Substitutions in a minibinder against NAD synthetase

The target was a protein from Acetobacteraceae annotated as NAD synthetase, possibly a single domain of it.

Target sequence: MAKLHFNGHWKSEFTEDEILASEGFVYLITNTLTGEKYVGRKYVWSKRTQKVPNKIRKKHLRVESNWRSYSGSSKDLTSAIASNGKDNYAFEILSIHPTRSETNFAELQEQVDRRVLSALNDNGEYEYLNKNILGRYFRKR

The site lay along a target helix running roughly from Arg100 to Asp113, together with nearby strand residues and a loop from Ile133 to Lys140. The binder was a 67-residue minibinder that began with no reliable placement on the target.

Starting sequence: MDDDDLDDELFRLLDRIMKRYMKKQGVDVDSPDFTAILLEAAEEAWREYQARRARRRRRRSRRSASH

In silico complex, binder last:
Amino acid sequence: MAKLHFNGHWKSEFTEDEILASEGFVYLITNTLTGEKYVGRKYVWSKRTQKVPNKIRKKHLRVESNWRSYSGSSKDLTSAIASNGKDNYAFEILSIHPTRSETNFAELQEQVDRRVLSALNDNGEYEYLNKNILGRYFRKR
Amino acid sequence: MDDDDLDDELFRLLDRIMKRYMKKQGVDVDSPDFTAILLEAAEEAWREYQARRARRRRRRSRRSASH
Repeated sequence: MAKLHFNGHWKSEFTEDEILASEGFVYLITNTLTGEKYVGRKYVWSKRTQKVPNKIRKKHLRVESNWRSYSGSSKDLTSAIASNGKDNYAFEILSIHPTRSETNFAELQEQVDRRVLSALNDNGEYEYLNKNILGRYFRKR
Repeated sequence: MDDDDLDDELFRLLDRIMKRYMKKQGVDVDSPDFTAILLEAAEEAWREYQARRARRRRRRSRRSASH
């Protein structure tokens, strides 16, 4: 079994060095009280533009993103975390990827494999908070 | 957050292919075949994306070799 690591609030089989060597990761956030889940992605690195003194052109820098504390992009999820308390949520990195395109593709595969738009729990309620895939394929209800 | 990070070539390809598949088969997100169709479209988009990148690399090599 792979060793379990914690980086920020993220639990995973990946070391900090492995995450920092990647461009992004696919994650799962779970409400431990209800079992409700969210699948998303996060880029590890961002572009920062720096103005070069006495030059017209700008310089682009690779800077570490806020991935260590990131709690997802869904307003419903971030509101729920704020209301219920972060300690009631589990944050897990599922996979790391060497490019943004591969990260995006892996997120798509994970969301589709989990049927995030249609999966129901034992109570007949949606298992996932995800309401769309890629901002293009939306849950009807 | 806007979709600038999602406006890459791969996802433009997927969107076009998926629209074609859904229209041809009369499928929407509630259809039982949605997942299979989306996976098929994603695989086609990935293959085409990689093919386009390979063609761009070959064109760069030919231009360099011609000098």

All structures and verdicts here were computed, not measured. Each mutant was made from the best design so far and compared with it.

1. Binder aspartate 28, a loop residue with no assignable contacts, was changed to glutamine. I'd call this substitution neutral for predicted binding, and it was not kept. Replacing the acid with an uncharged amide left the binder without a settled position.

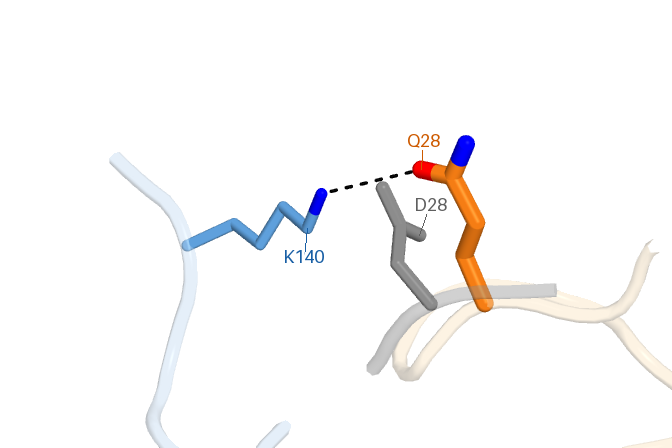
Binder aspartate 28 to glutamine is shown with target Lys140, the old side chain in gray, the new one in orange and the target residue in blue. These views use one predicted model apiece and draw its polar contacts as dashes; the text follows the consensus of the predictions, so the two can differ.

2. This mutant changed binder aspartate 5 to methionine and leucine 14 to threonine in the first helix, plus aspartate 28 to glutamate and aspartate 30 to proline in the loop. None had known partners. The computed binding verdict was neutral, so the starting design stayed. The placement remained too uncertain to interpret.

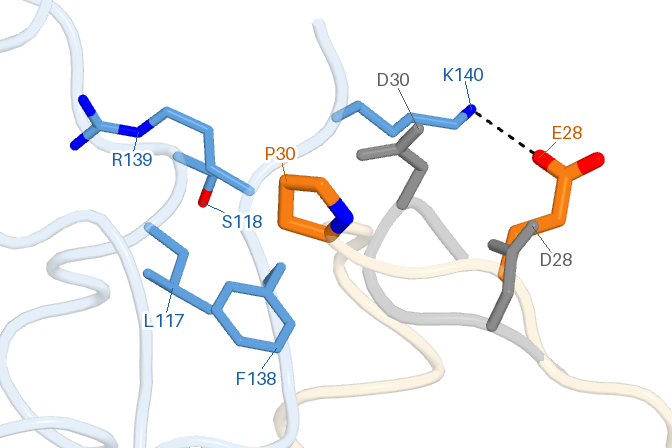
Binder aspartate 30 to proline and aspartate 28 to glutamate are shown with target Leu117, Ser118, Phe138, Arg139 and Lys140.

3. Binder aspartate 5 went to glutamate, leucine 6 to aspartate and aspartate 8 to glutamate in the first helix, and leucine 39 to isoleucine in the second. Their contacts were likewise unknown. The set was expected to leave affinity about the same and was dropped. Again, no dependable arrangement emerged.

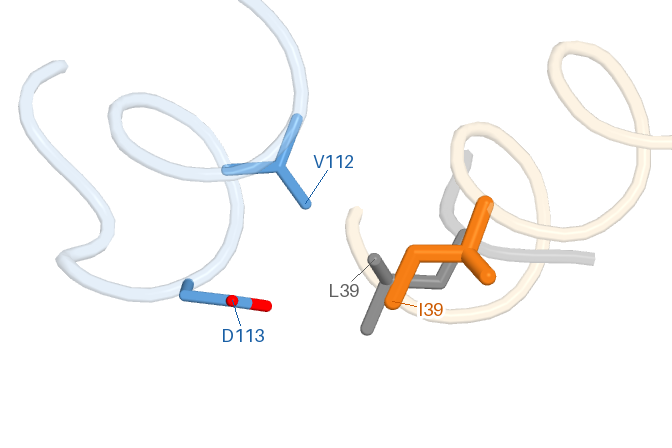
Binder leucine 39 to isoleucine is shown with target Val112 and Asp113.

4. Binder threonine 35, in the second helix and without defined contacts, was changed to asparagine. When this was modeled, the complex was greatly stabilized, and the substitution was carried forward. The binder now had a definite position, with its Asn35 against target Val112 and Arg115. Removing a beta-branched residue may have helped the helix settle there, though these contacts alone hardly explained so large a gain.

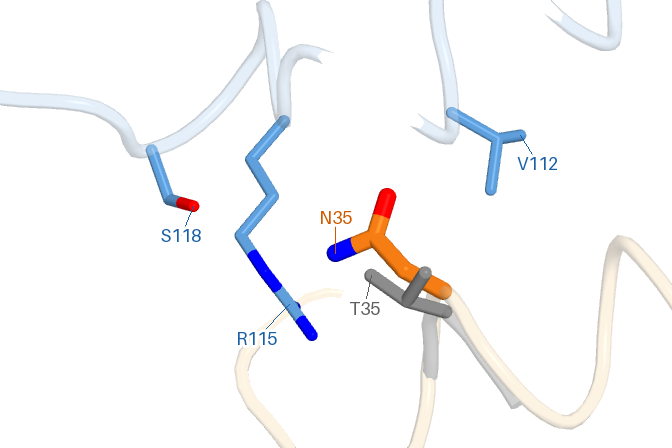
Binder threonine 35 to asparagine is shown with target Val112, Arg115 and Ser118.

5. In the second helix, binder phenylalanine 34 went to tyrosine and glutamate 43 to phenylalanine. The former had rested on target Tyr137, and the latter had grazed target Phe105. One would expect this mutant to bind far more weakly, and it was discarded. The binder no longer had a reliable placement. A hydroxyl in a nonpolar contact or a bulky new ring could have been responsible, but the two were not separated.

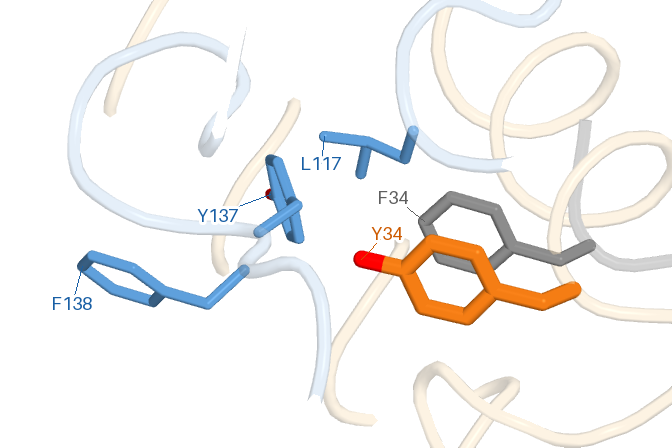
Binder phenylalanine 34 to tyrosine is shown with target Leu117, Tyr137 and Phe138.

6. Binder alanine 42, which sat in the second helix against target Phe105 and Leu108, was changed to tyrosine. I'd call this a loser for predicted binding, and alanine stayed. Tyrosine kept both partners, and binder Leu39 reached target Val112, but the first helix lost polar links to target Tyr43, Ser101 and Arg136. The large ring probably disturbed a close fit.

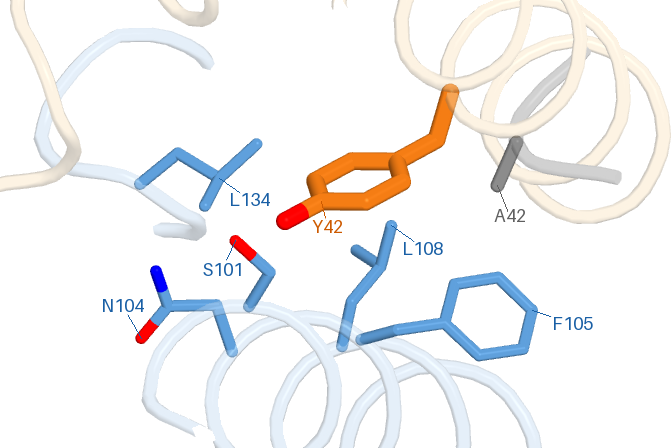
Binder alanine 42 to tyrosine is shown with target Ser101, Asn104, Phe105, Leu108 and Leu134.

7. In the first helix, binder leucine 10 went to phenylalanine and phenylalanine 11 to leucine. The leucine had only brushed target Ser101, while the phenylalanine had lain on target Leu134 and Arg136. The computed verdict was strongly favorable, and both were kept. Binder Phe10 now met target Asn104 and Phe105, binder Leu11 met target Asn104 and Leu134, and binder Asp8 gained hydrogen bonds to target Ser101 and Asn104. Moving the ring plausibly filled space along the target helix, although the gain belonged to the pair.

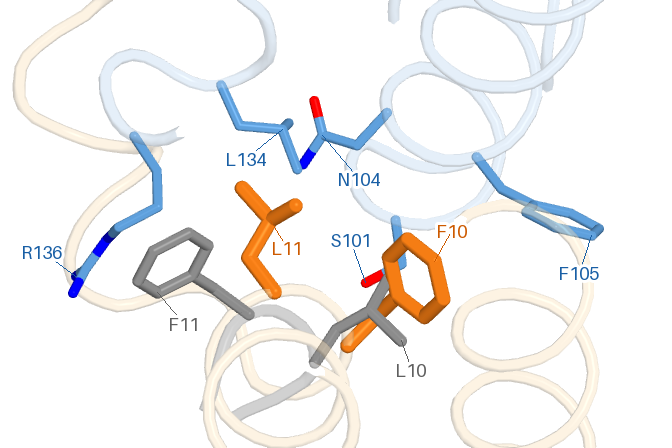
Binder leucine 10 to phenylalanine and phenylalanine 11 to leucine are shown with target Ser101, Asn104, Phe105, Leu134 and Arg136.

8. Binder phenylalanine 10, which lay against target Asn104 and Phe105, was changed to valine. This was expected to lower affinity sharply and was rejected. Valine made no lasting contact, and binder Asp8 lost its hydrogen bonds to the target. Since leucine had also made little contact here, the position seemed to need the reach and broad face of a ring.

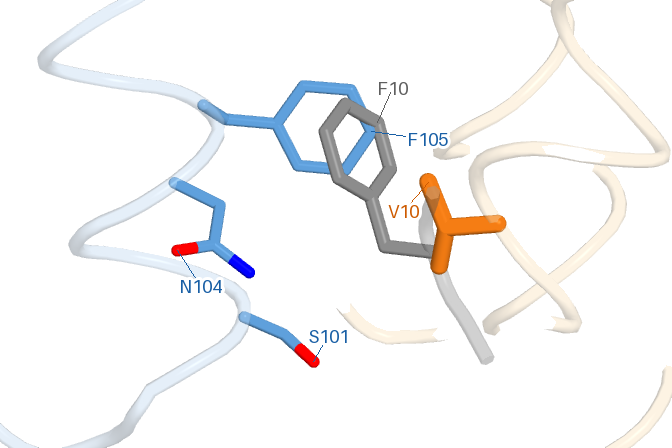
Binder phenylalanine 10 to valine is shown with target Ser101, Asn104 and Phe105.

9. Along the first helix, binder aspartate 8 went to lysine, leucine 11 to histidine, aspartate 15 to arginine and methionine 22 to aspartate. Their target partners had been, respectively, Ser101 and Asn104; Asn104 and Leu134; Arg136, through a salt bridge; and Tyr137. One would expect this mutant to bind about as tightly, and it was not adopted. Binder Lys8 and Asp22 made no stable contact, His11 retained target Leu134, and binder Arg15 faced the like charge of target Arg136. The binder shifted, and new contacts with target Arg100, Asn104 and Leu108 may have offset the losses.

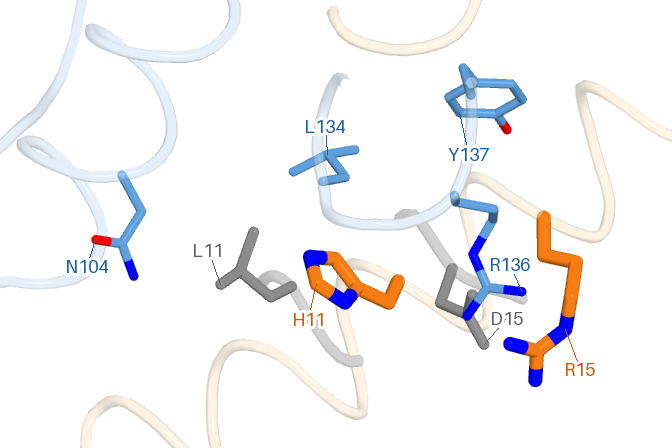
Binder leucine 11 to histidine and aspartate 15 to arginine are shown with target Asn104, Leu134, Arg136 and Tyr137.

10. Binder valine 29, a loop residue touching target Tyr137, was changed to alanine. The modeled complex was destabilized, so valine stayed. Alanine lost that contact, the binder moved, and its Asp8 let go of target Ser101. A lone methyl group was probably too short to brace the loop against the tyrosine ring.

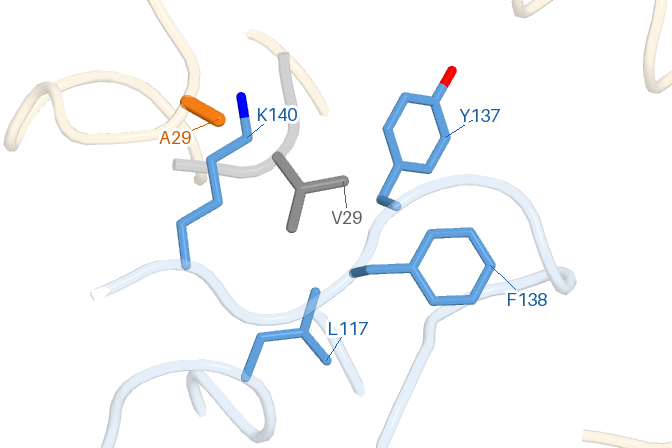
Binder valine 29 to alanine is shown with target Leu117, Tyr137, Phe138 and Lys140.

11. Binder aspartate 28, by now salt-bridged to target Lys140, was changed to alanine. I'd call this a predicted loss for binding, and it was not kept. Alanine found no partner, and the binder shifted, again parting its Asp8 from target Ser101. The charge pair likely helped hold the loop in place.

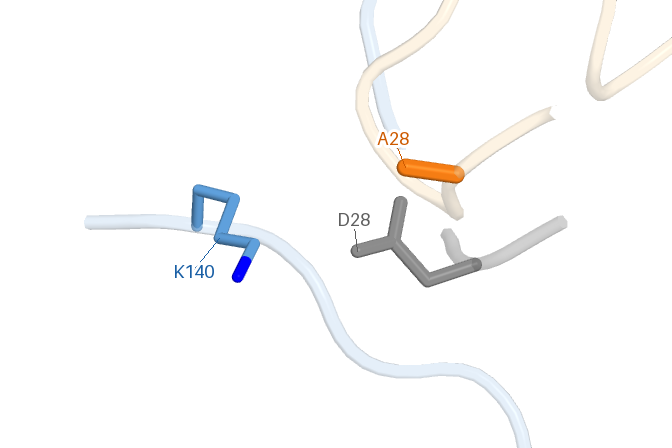
Binder aspartate 28 to alanine is shown with target Lys140.

12. Binder leucine 39, which skimmed target Gln109 and Val112 from the second helix, was changed to lysine. The predicted binding verdict was favorable, and lysine was carried forward. It lay against target Val112 and formed a salt bridge with target Asp113, though some contacts elsewhere lapsed. Lysine probably suited this mixed patch because its hydrocarbon stem could cover the valine while its charged tip reached the acid.

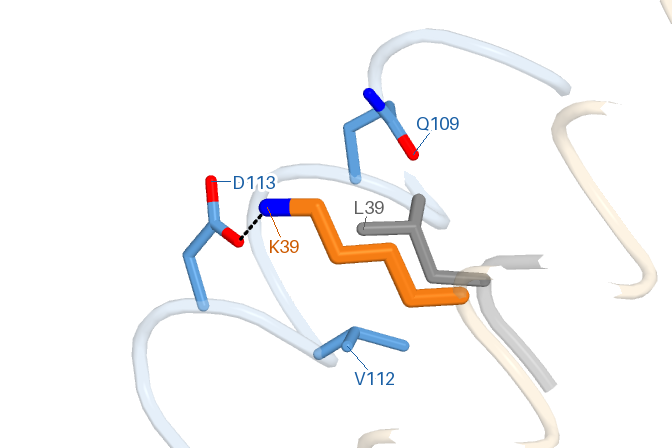
Binder leucine 39 to lysine is shown with target Gln109, Val112 and Asp113.

13. Binder tyrosine 21 went to glutamate and lysine 23 to alanine, both first-helix positions without consistent target contact. The pair was expected to leave affinity intact and was set aside. Neither new residue engaged the target, which probably explained the tolerance. Binder Asn35 gained a hydrogen bond to the backbone of target Val112, to no evident benefit.

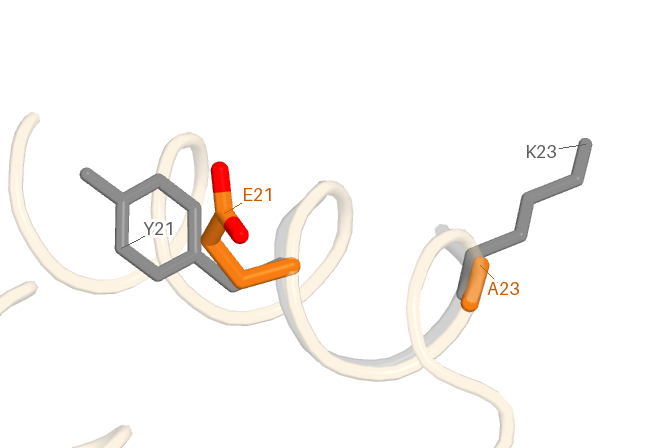
Binder tyrosine 21 to glutamate and lysine 23 to alanine are shown, with no target residue near enough to draw.

14. Binder aspartate 8, hydrogen-bonded to target Ser101 and Asn104, was changed to asparagine. When this was modeled, the complex was destabilized, and aspartate stayed. Asparagine kept only the bond to Ser101, while binder Asp4 and Asp5 lost contacts with target Arg100, Arg41 and Tyr43. The start of the helix may have loosened. Yet lysine here had been tolerated amid the other changes in mutant 9, so any need for aspartate seemed to depend on context.

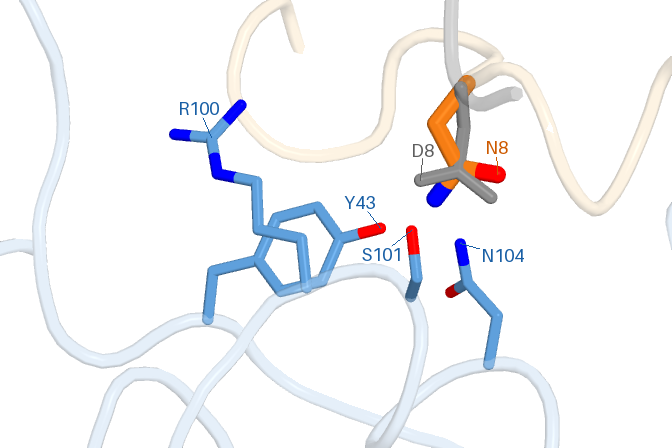
Binder aspartate 8 to asparagine is shown with target Tyr43, Arg100, Ser101 and Asn104.

15. Binder aspartate 2 went to threonine, aspartate 5 to glutamate, alanine 42 to glycine and arginine 52 to leucine. The first had grazed target Arg41, the second had bonded to target Arg41 and Tyr43, the third had touched target Leu108, and the last had no regular partner. One would expect about equally tight binding, and the set was not kept. Binder Glu5 still reached both partners, though without the salt bridge, Gly42 made only glancing contact, and Thr2 and Leu52 stayed free. New backbone hydrogen bonds involving target Arg136 and Val112 may have compensated.

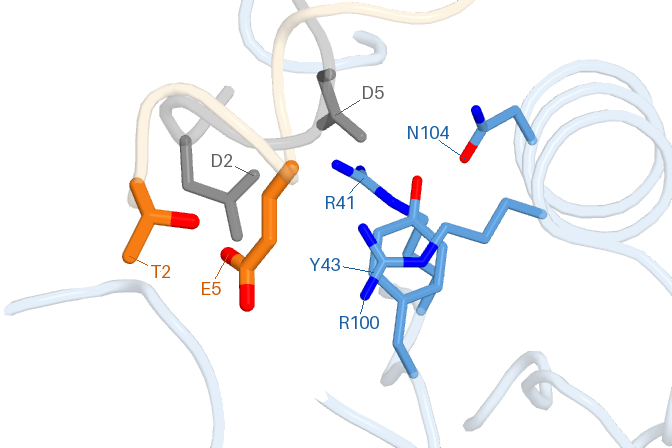
Binder aspartate 5 to glutamate and aspartate 2 to threonine are shown with target Arg41, Tyr43, Arg100 and Asn104.

16. Binder aspartate 3 went to glutamate, aspartate 7 to valine, tyrosine 21 to glutamate and tyrosine 49 to phenylalanine. Of these, only Tyr49 had engaged the target, touching and hydrogen-bonding to its Ser101. I'd call this set a winner for predicted binding, and all four were kept. Binder Glu3 met target Thr99 and Arg100 and bonded to the latter's backbone. Binder Val7 nestled against target Arg100, Ser101 and Asn104, and binder Phe49 stayed on Ser101, while Glu21 remained free. A longer acid and a compact nonpolar group may have seated the first helix better, outweighing bonds lost by binder Asp5, but no substitution was tested alone.

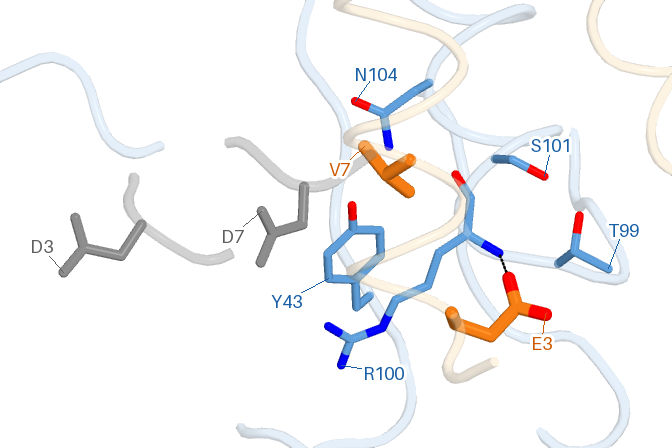
Binder aspartate 7 to valine and aspartate 3 to glutamate are shown with target Tyr43, Thr99, Arg100, Ser101 and Asn104, the old binder overlaid on the new placement.

17. Binder aspartate 4 went to asparagine, leucines 14 and 38 to phenylalanine, and phenylalanine 49 to valine. Binder Asp4 had salt-bridged target Arg100, Leu14 had brushed target Leu108, Leu134 and Tyr137, Leu38 had pressed on target Leu108, Val112 and Ile133, and Phe49 had covered target Ser101. The set was expected to lower affinity greatly and was rejected. Both new rings reached target Tyr137, but the salt bridge vanished, binder Val49 lost contact, and binder Ala42 left target Leu108. Those losses or crowding by the rings could have been to blame.

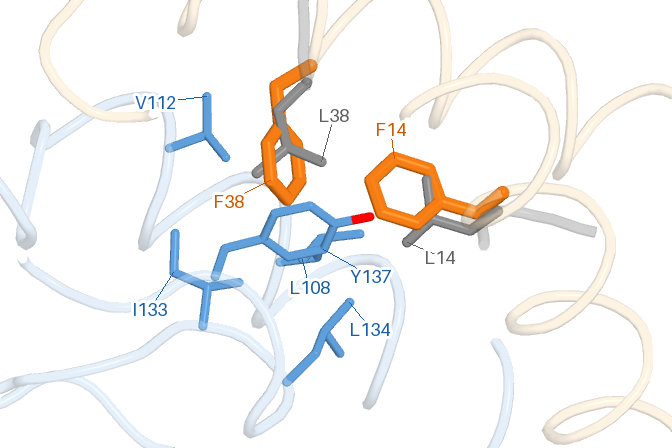
Binder leucines 14 and 38 to phenylalanine are shown with target Leu108, Val112, Ile133, Leu134 and Tyr137.

The best design overall was mutant 16, which had a confidently modeled interface and was predicted to bind far better than the start. Its new residues were Glu3, Val7, Phe10, Leu11, Glu21, Asn35, Lys39 and Phe49.

Final sequence: MDEDDLVDEFLRLLDRIMKREMKKQGVDVDSPDFNAILKEAAEEAWREFQARRARRRRRRSRRSASH

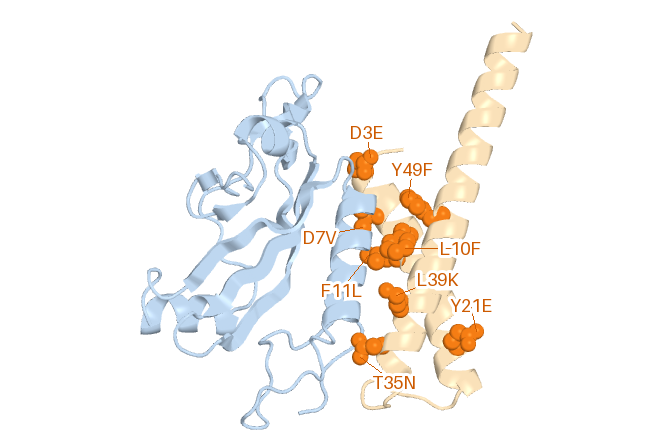
The whole final complex is shown with the target in pale blue, the binder in pale orange and side chains that differ from the start as orange spheres.

The predictions favored a binder that covered the target helix with well-fitted nonpolar side chains: an aromatic ring at binder position 10 against target Phe105 and Leu108, a small residue at 42, and asparagine at 35 as a polar neighbor to target Arg115. Binder Val7, Leu11, Leu38, Trp46 and Phe49 completed this surface, though none was tested alone. Target Tyr137 was covered by binder Met18, Val29 and Phe34, with valine preferred over alanine at 29.

Around that core, the predictions favored complementary charges, most clearly binder Asp28 for target Lys140 and binder Lys39 for target Asp113, with less direct support for acids at binder positions 3 and 4 near target Arg100. They argued against shrinking binder positions 10 or 29, removing the acid at 28, or placing asparagine at 8 or tyrosine at 42. Larger aromatic side chains at 14, 34, 38 and 43 also fared poorly, though only ever in combinations.